Designing a minibinder against a Roadblock/LAMTOR2 domain-containing protein

The target is a Roadblock/LAMTOR2 domain-containing protein from Rhodobacterales.

Target sequence: MSIVEKLDSLRAAAPGCSLAAFGDLNTRLVLRTSAARPWPQERLDELCMQAARCFASADSPGVAEHFLEEGARIDQAILLEPSEVRLFLRAPEEESDLLCVVCHSVGDFERVERLARDTVRIL

Starting binder: MRRRRRRLIEVGPGELSDERARLLRRLLRRSAAVVLASPENLPAVREIVAALRKRRGVRVRETPGGILIAV

The two are predicted to dock like this:
Amino acid sequence: MSIVEKLDSLRAAAPGCSLAAFGDLNTRLVLRTSAARPWPQERLDELCMQAARCFASADSPGVAEHFLEEGARIDQAILLEPSEVRLFLRAPEEESDLLCVVCHSVGDFERVERLARDTVRIL
Amino acid sequence: MRRRRRRLIEVGPGELSDERARLLRRLLRRSAAVVLASPENLPAVREIVAALRKRRGVRVRETPGGILIAV
């Protein structure tokens, strides 16, 4: 199954999901997308930059030393925007691999999280 | 109760709707998280965190990217 097919499956199964995307945190590029309506490249670039910013904050010495238990790692970021929720996951074996999920509703967000975690493991 | 993976949760600038506030409460009930709040949303976020995690205290650190709150 291709990356796009995996993203299509995630978006179809995830409640309220308007976009699923695969990207690279090092280059800050979205490489593959699944959406009912295409996103402009500028919007995709912003999404990837937001993800990179979230994980840079998560990796900062202040967070690691003062807020996390020893050995703990943040591999998931959730951005609460006024009209949507953005979920960012980095792959456990390749930390530059990024899965983005954008949802306009949050009624069953735990299911979205679970589906996204399963997807990022098989990309 | 199963432990959730650790999360960073960012509350972006703009209105924190009742729906988003309820989601934040739900996420924090299940696991500890690092919460990054914009200055305009910090009072609302601190109130939510304090109401849910009174016994653990709240740690706050200001950063260039926002304000970190650990629960």
């Amino acid at each position: 199954m291709s990356i796009v097919e995996k993203l299509d499956s995630l978006r179809a199964a995830a409640p309220g999901c308007s976009l699923a995307a695969f990207g690279d945190l090092n280059t800050r590029l979205v490489l593959r997308t699944s959406a009912a309506r295409p996103w402009p490249q500028e919007r995709l670039d912003e999404l990837c930059m937001q993800a990179a910013r979230c994980f840079a904050s998560a990796d900062s010495p202040g967070v690691a030393e003062h807020f996390l238990e020893e050995g703990a790692r943040i591999d998931q970021a959730i951005l609460l925007e006024p009209s949507e929720v953005r979920l960012f996951l980095r792959a456990p074996e390749e930390e530059s691999d990024l899965l983005c999920v954008v949802c306009h509703s949050v009624g069953d967000f735990e299911r979205v999280e679970r589906l996204a975690r399963d997807t990022v493991r098989i990309l | 109760m199963r432990r959730r993976r650790r999360r960073l949760i960012e509350v972006g600038p703009g209105e924190l709707s009742d729906e988003r506030a309820r989601l934040l409460r739900r996420l924090l009930r299940r696991s500890a998280a690092v919460v990054l709040a914009s200055p305009e949303n910090l009072p609302a976020v601190r109130e939510i965190v304090a109401a849910l995690r009174k016994r653990r205290g709240v740690r706050v650190r200001e950063t260039p990217g926002g304000i970190l709150i650990a629960v």

All structures here are computer models, and every effect on binding is predicted from them rather than measured.

Round 1. What do the binder mutations p.Arg20Ile and p.Arg56Lys do? Arg20, in helix 1, hydrogen-bonds to the backbone of target Glu81 and Ser83 and lies against Glu84 and Val85; loop residue Arg56 has no steady contact. Result: the variant is a far poorer predicted binder than the starting design, which remains the baseline. The pose changes, with Ile20 on target Leu80 and Lys56 still unengaged. Isoleucine's side chain cannot hydrogen-bond, a likely cause, though neither mutation is tested alone.

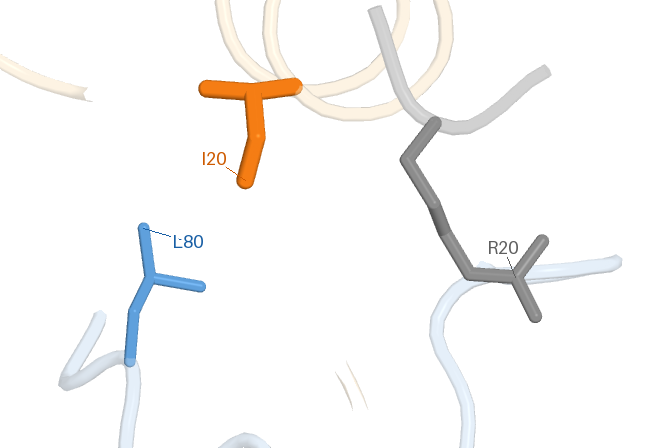
p.Arg20Ile near target Leu80, with the old binder overlaid on the new pose (old side chain gray, new orange, target residues blue). Only one of the repeated predictions is pictured each time, with dashes for its possible hydrogen bonds; only those that persist from model to model count as bonds in the text.

Round 2. How does p.Leu68Val fare? In the binder's strand 4, Leu68 rests on target Val63 and Phe67. Result: it is expected to help and becomes the baseline. Val68 meets target His66 and Phe67, and binder Arg6 and Ala32 also reach Phe67, although some contacts elsewhere disappear. The shorter side chain may let the binder settle around this aromatic ring.

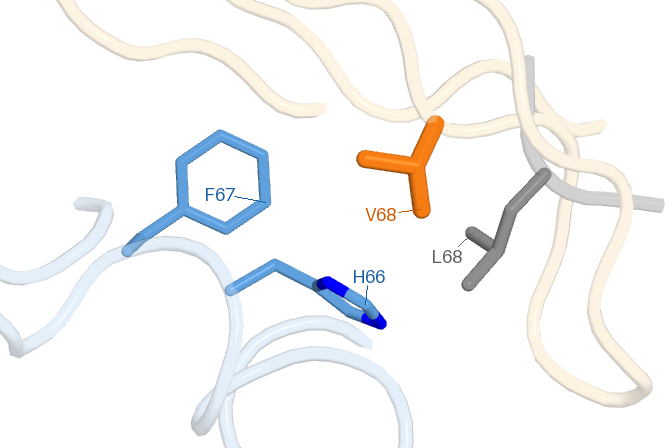
p.Leu68Val beside target His66 and Phe67, with the old binder overlaid on the new pose.

Round 3. What follows from p.Glu10Asp? Glu10, in strand 1, forms a salt bridge with target Arg53, touches Leu79 and makes backbone hydrogen bonds with Ile78 and Leu80. Result: predicted binding is about the same, so the baseline stays. The shorter Asp10 loses the salt bridge but keeps the rest, suggesting that strand pairing matters more here.

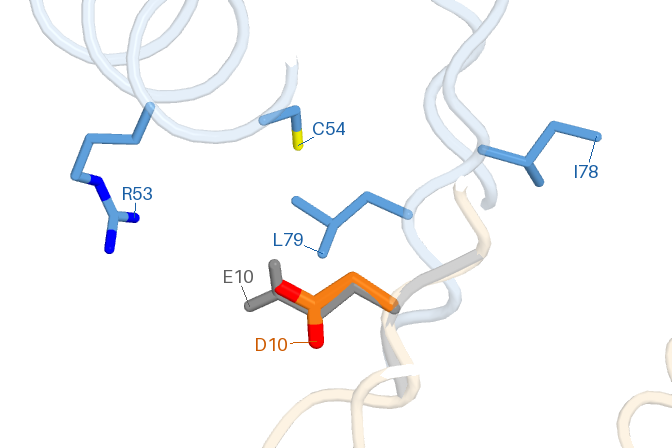
p.Glu10Asp with target Arg53, Cys54, Ile78 and Leu79.

Round 4. What about p.Arg6Pro with p.Arg61Glu? Loop residue Arg6 touches target Phe67 and Ala72, hydrogen-bonds to the Phe67 backbone and pairs with Glu70. Arg61, in strand 3, leans on target His66. Result: this is a better predicted binder, and both mutations carry forward. Pro6 lies against target Phe67, Ala72 and Ile74, Glu61 only grazes His66, and binder Arg5 gains a salt bridge to target Asp75. A rigid, nonpolar ring plausibly suits this hydrophobic patch, though the pair shares the credit.

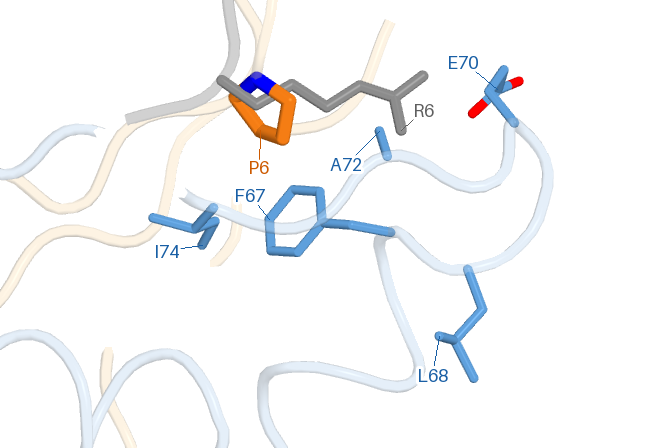
p.Arg6Pro among target Phe67, Leu68, Glu70, Ala72 and Ile74.

Round 5. How do p.Glu61Arg and p.Ala70Glu compare with the baseline? Glu61 brushes target His66, while Ala70, in strand 4, has no lasting contact. Result: expected binding hardly changes, and neither is kept. Arg61 regains its contact with His66, which Glu70 just reaches. This hints that position 61 contributed little in round 4.

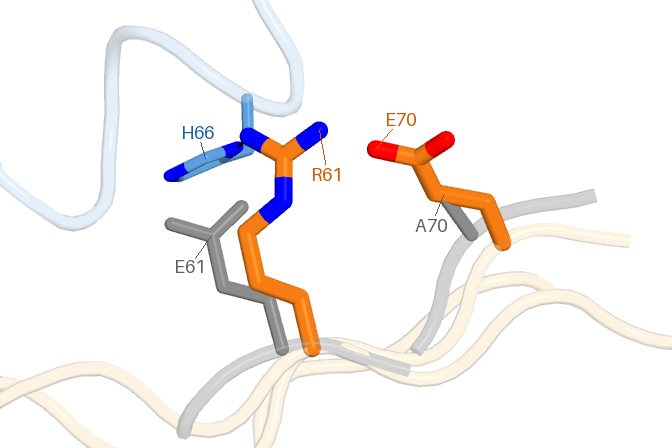
p.Glu61Arg and p.Ala70Glu near target His66.

Round 6. What happens with p.Pro13Gly and p.Val34Tyr? Loop residue Pro13 skims target Glu81 and Pro82; Val34, in strand 2, contacts target Val63. Result: the pair is predicted to be neutral and is not adopted. Gly13 remains peripheral. Tyr34 adds target Ser57 and Phe67, but binder Leu8 loses Ser57 and binder Leu27 loses target Phe109, so the ring may simply redistribute packing.

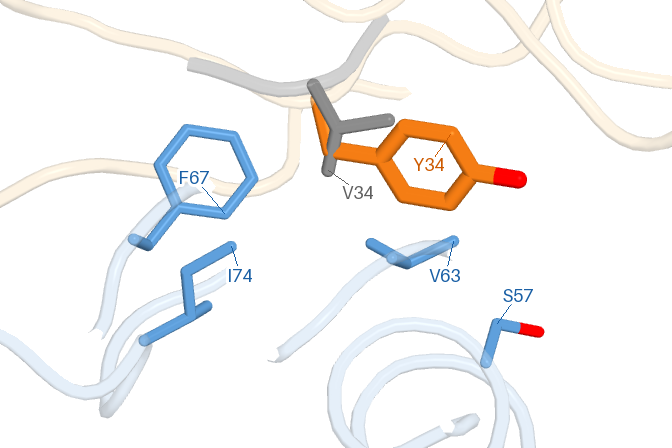
p.Val34Tyr with target Ser57, Val63, Phe67 and Ile74.

Round 7. What comes of p.Pro6Leu with p.Ile9Val? Pro6 sits against target Phe67, Ala72 and Ile74, and Ile9, in strand 1, against Leu80. Result: together they are expected to hurt, and the baseline stands. Both keep their partners and Leu6 adds target Arg73, while binder Ala32 leaves Phe67 and binder Arg20 leaves target Val85. A looser loop or a smaller side chain on Leu80 could be responsible.

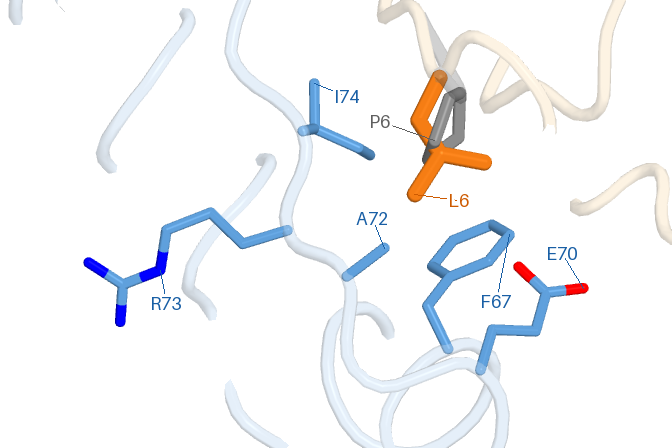
p.Pro6Leu with target Phe67, Glu70, Ala72, Arg73 and Ile74.

Round 8. And p.Pro6Arg with p.Ala33Ser? Pro6 occupies the same patch, and Ala33, in strand 2, lightly touches target Phe67. Result: the baseline stays, as this is a poorer predicted binder. Arg6 and Ser33 retain those partners, but binder Arg20 and Leu27 lose target Val85 and Phe109, respectively. Alongside rounds 4 and 7, this suggests that proline's stiffness matters, although position 6 never changes alone.

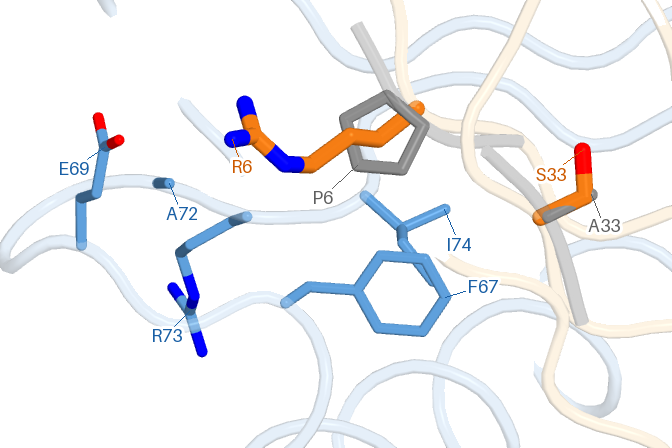
p.Pro6Arg and p.Ala33Ser with target Phe67, Glu69, Ala72, Arg73 and Ile74.

Round 9. What is the effect of p.Arg7Leu and p.Gly12Leu? Arg7, in strand 1, contacts target Gln76 and forms a salt bridge with Glu113; loop residue Gly12 bonds backbone to backbone with target Leu80. Result: no clear change is predicted, and both are set aside. Leu7 keeps only Gln76, while Leu12 keeps the backbone bond and adds target Leu79 and Glu81. Either both matter little or their effects cancel.

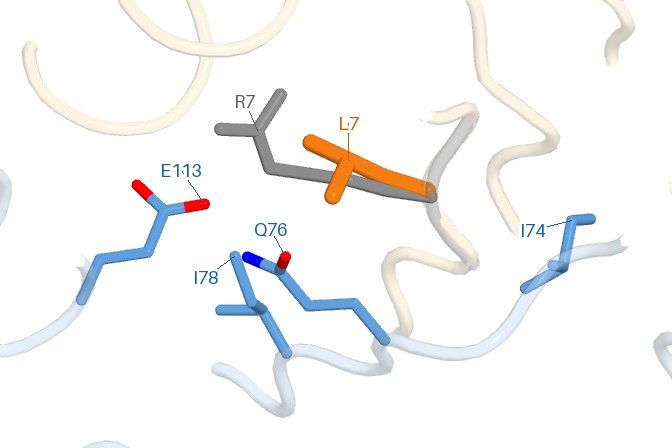
p.Arg7Leu with target Ile74, Gln76, Ile78 and Glu113.

Round 10. How does p.Arg7Gln do alone? Arg7 again starts with target Gln76 and Glu113 as partners. Result: predicted binding holds level, leaving the baseline in place. Gln7 trades the salt bridge for a hydrogen bond to Gln76, so a positive charge seems dispensable here.

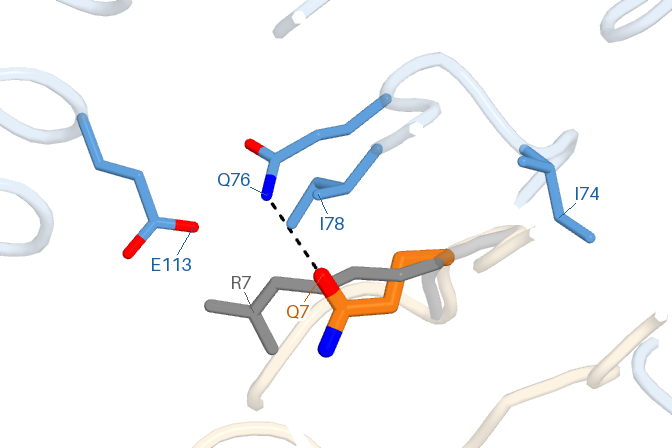
p.Arg7Gln with target Ile74, Gln76, Ile78 and Glu113.

Round 11. What do p.Glu15Ala and p.Leu27Asn bring? Loop residue Glu15 grazes target Pro82, and Leu27, in helix 1, nestles against target Ile78 and Phe109. Result: the pair is expected to hurt and is dropped. Ala15 makes no steady contact, and Asn27 only brushes target Ile78, Phe109 and Glu113. A polar amide covers a hydrophobic surface poorly, making position 27 the likelier cause.

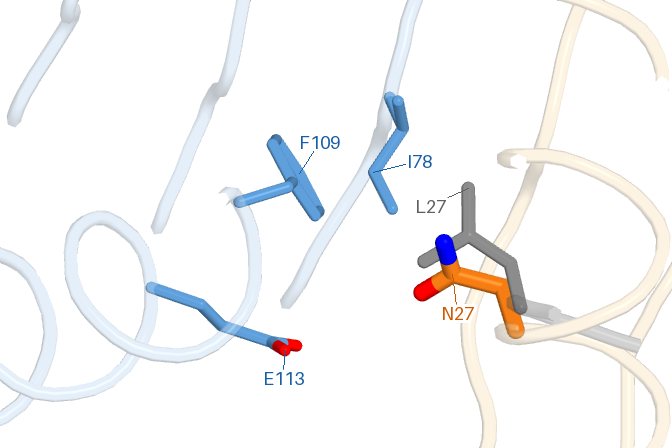
p.Leu27Asn facing target Ile78, Phe109 and Glu113.

Round 12. What about p.Arg5Lys with p.Leu36Thr? Loop residue Arg5 pairs with target Asp75 but lies near the like-charged Arg117; Leu36, in strand 2, just reaches target Ser57. Result: expected binding is similar, and the baseline is retained. Lys5 keeps the salt bridge without approaching Arg117, and Thr36 loses a marginal contact. Either positive side chain apparently serves Asp75.

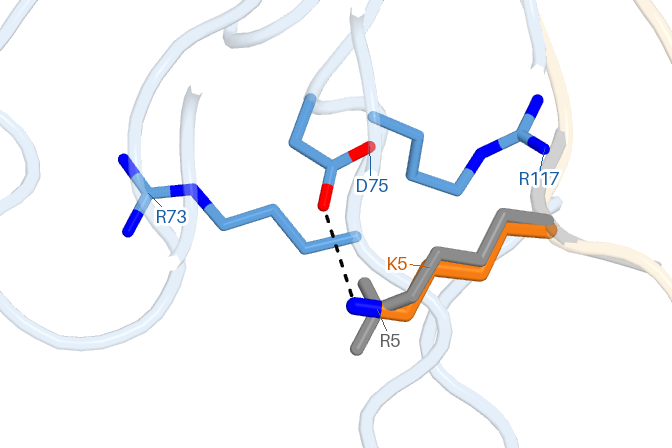
p.Arg5Lys with target Arg73, Asp75 and Arg117.

Round 13. What does p.Ala70Glu do by itself? Ala70 has no stable partner on the target. Result: it makes little predicted difference and is not kept. Glu70 scarcely touches target His66, probably too peripheral a contact to matter.

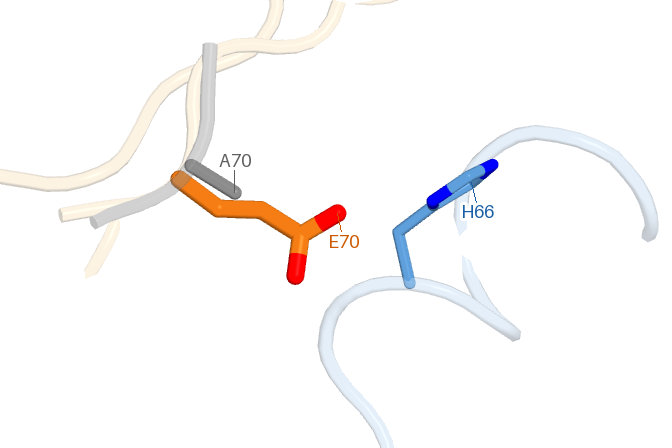
p.Ala70Glu near target His66.

Round 14. How do p.Leu23Tyr and p.Ala33Tyr fare? Leu23, in helix 1, fits against target Val85, Val106 and Phe109, while Ala33 skims Phe67. Result: this poorer predicted binder does not replace the baseline. Tyr23 exchanges Val85 for target Leu80 and hydrogen-bonds to Glu113; binder Arg20 also loses Val85, and Tyr33 still only skims Phe67. Tyrosine may be too bulky for the site at 23, though position 33 could contribute.

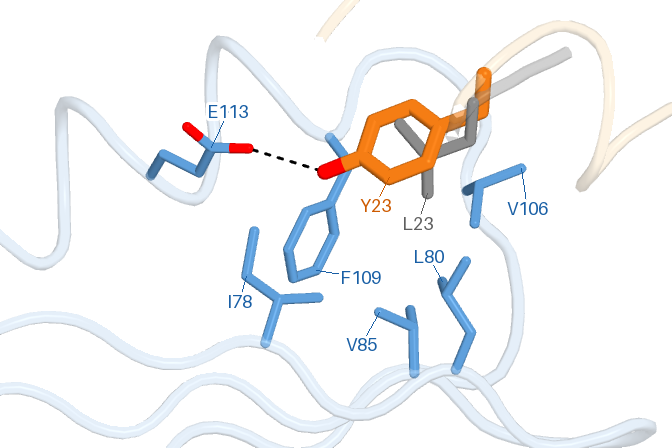
p.Leu23Tyr among target Ile78, Leu80, Val85, Val106, Phe109 and Glu113.

Round 15. What follows from p.Arg30Glu? Arg30, in helix 1, forms a salt bridge with target Glu113. Result: the prediction is essentially unchanged, and so is the baseline. Glu30 sits near the like-charged target Glu110 and Glu113. The contacts do not explain this tolerance, though water may screen the repulsion.

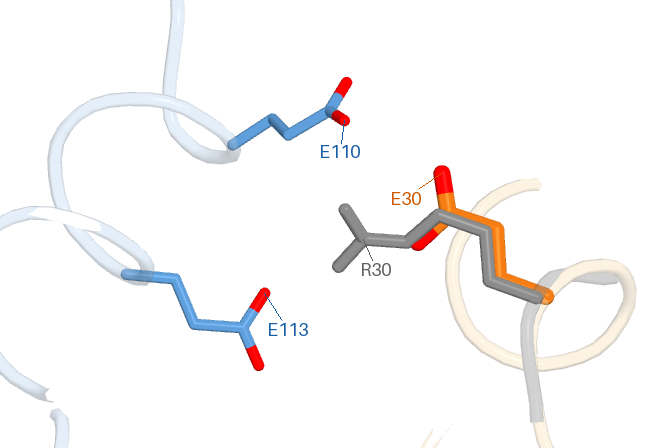
p.Arg30Glu near target Glu110 and Glu113.

Round 16. What happens with p.Arg7Asn and p.Glu19Asn? Arg7 engages target Gln76 and Glu113, and Glu19, in helix 1, rests on target Val106. Result: they are expected neither to help nor to hurt, and are left out. Asn7 hydrogen-bonds to Gln76 and Asn19 still meets Val106, suggesting that neither position needs a charge.

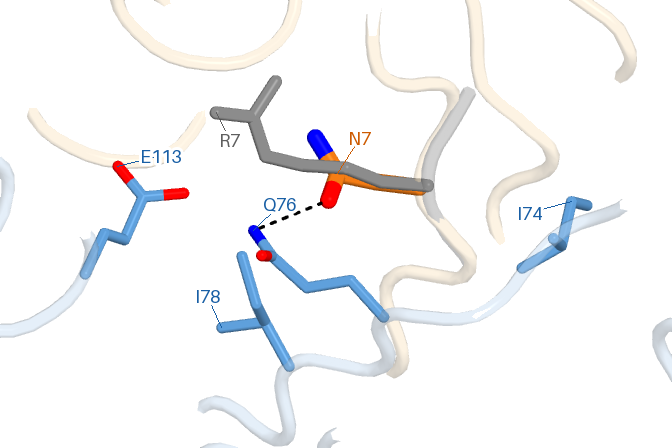
p.Arg7Asn with target Ile74, Gln76, Ile78 and Glu113.

Round 17. What do p.Arg5Ser and p.Val34Ile do? Arg5 pairs with target Asp75 near Arg117, and Val34 touches target Val63. Result: the combination is expected to hurt, so the baseline stays. Ser5 only grazes target Asp75 and Gln76, while Ile34 adds Phe67. Since lysine at 5 and tyrosine at 34 were tolerated, the lost salt bridge is the likelier cause.

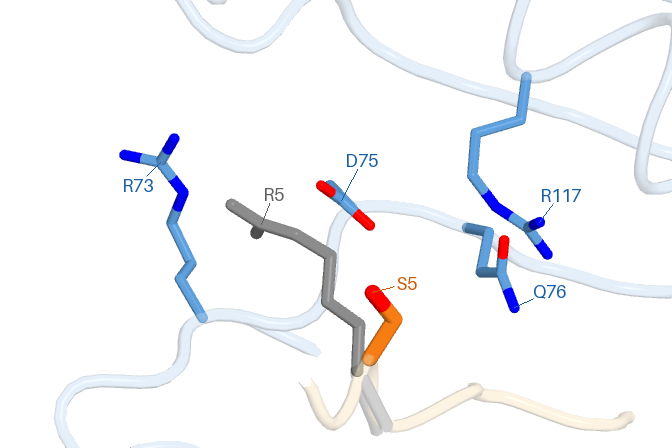
p.Arg5Ser with target Arg73, Asp75, Gln76 and Arg117.

The best design comes from round 4 and carries p.Arg6Pro, p.Arg61Glu and p.Leu68Val. It is a far better predicted binder than the start, with a confidently modelled interface.

Final binder: MRRRRPRLIEVGPGELSDERARLLRRLLRRSAAVVLASPENLPAVREIVAALRKRRGVRVEETPGGIVIAV

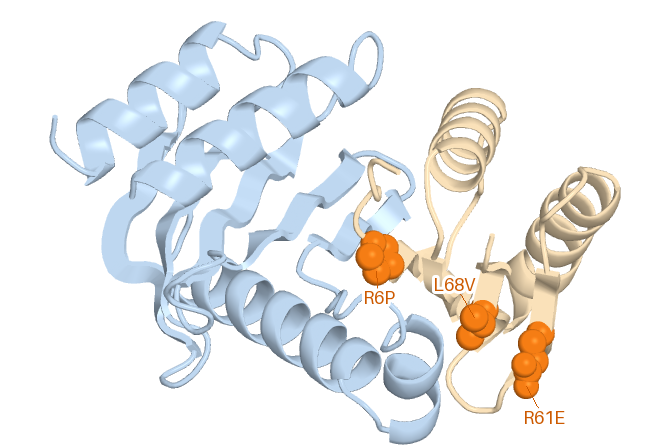
The final complex, with the target pale blue, the binder pale orange and side chains that differ from the start as orange spheres.

The predictions favor a binder whose Leu8, Glu10 and Gly12 pair through their backbones with target Gln76, Ile78 and Leu80, with hydrophobic Leu8 against target Cys54, Ser57, Ala58 and Ala77. Along helix 1, they favor leucines at 23 and 27 over target Ile78, Val85, Val106 and Phe109, and arginine at 20 to hydrogen-bond to the target backbone at Glu81. Near target His66 and Phe67, they favor compact nonpolar residues, valine at 68 and probably proline at 6. A positive charge at binder position 5 appears to suit target Asp75, whereas the salt bridges from 7, 10 and 30 seem individually optional. Judging from paired mutations, avoid isoleucine at 20, a bulky ring at 23, a polar side chain at 27, a flexible replacement for Pro6 and loss of the charge at 5.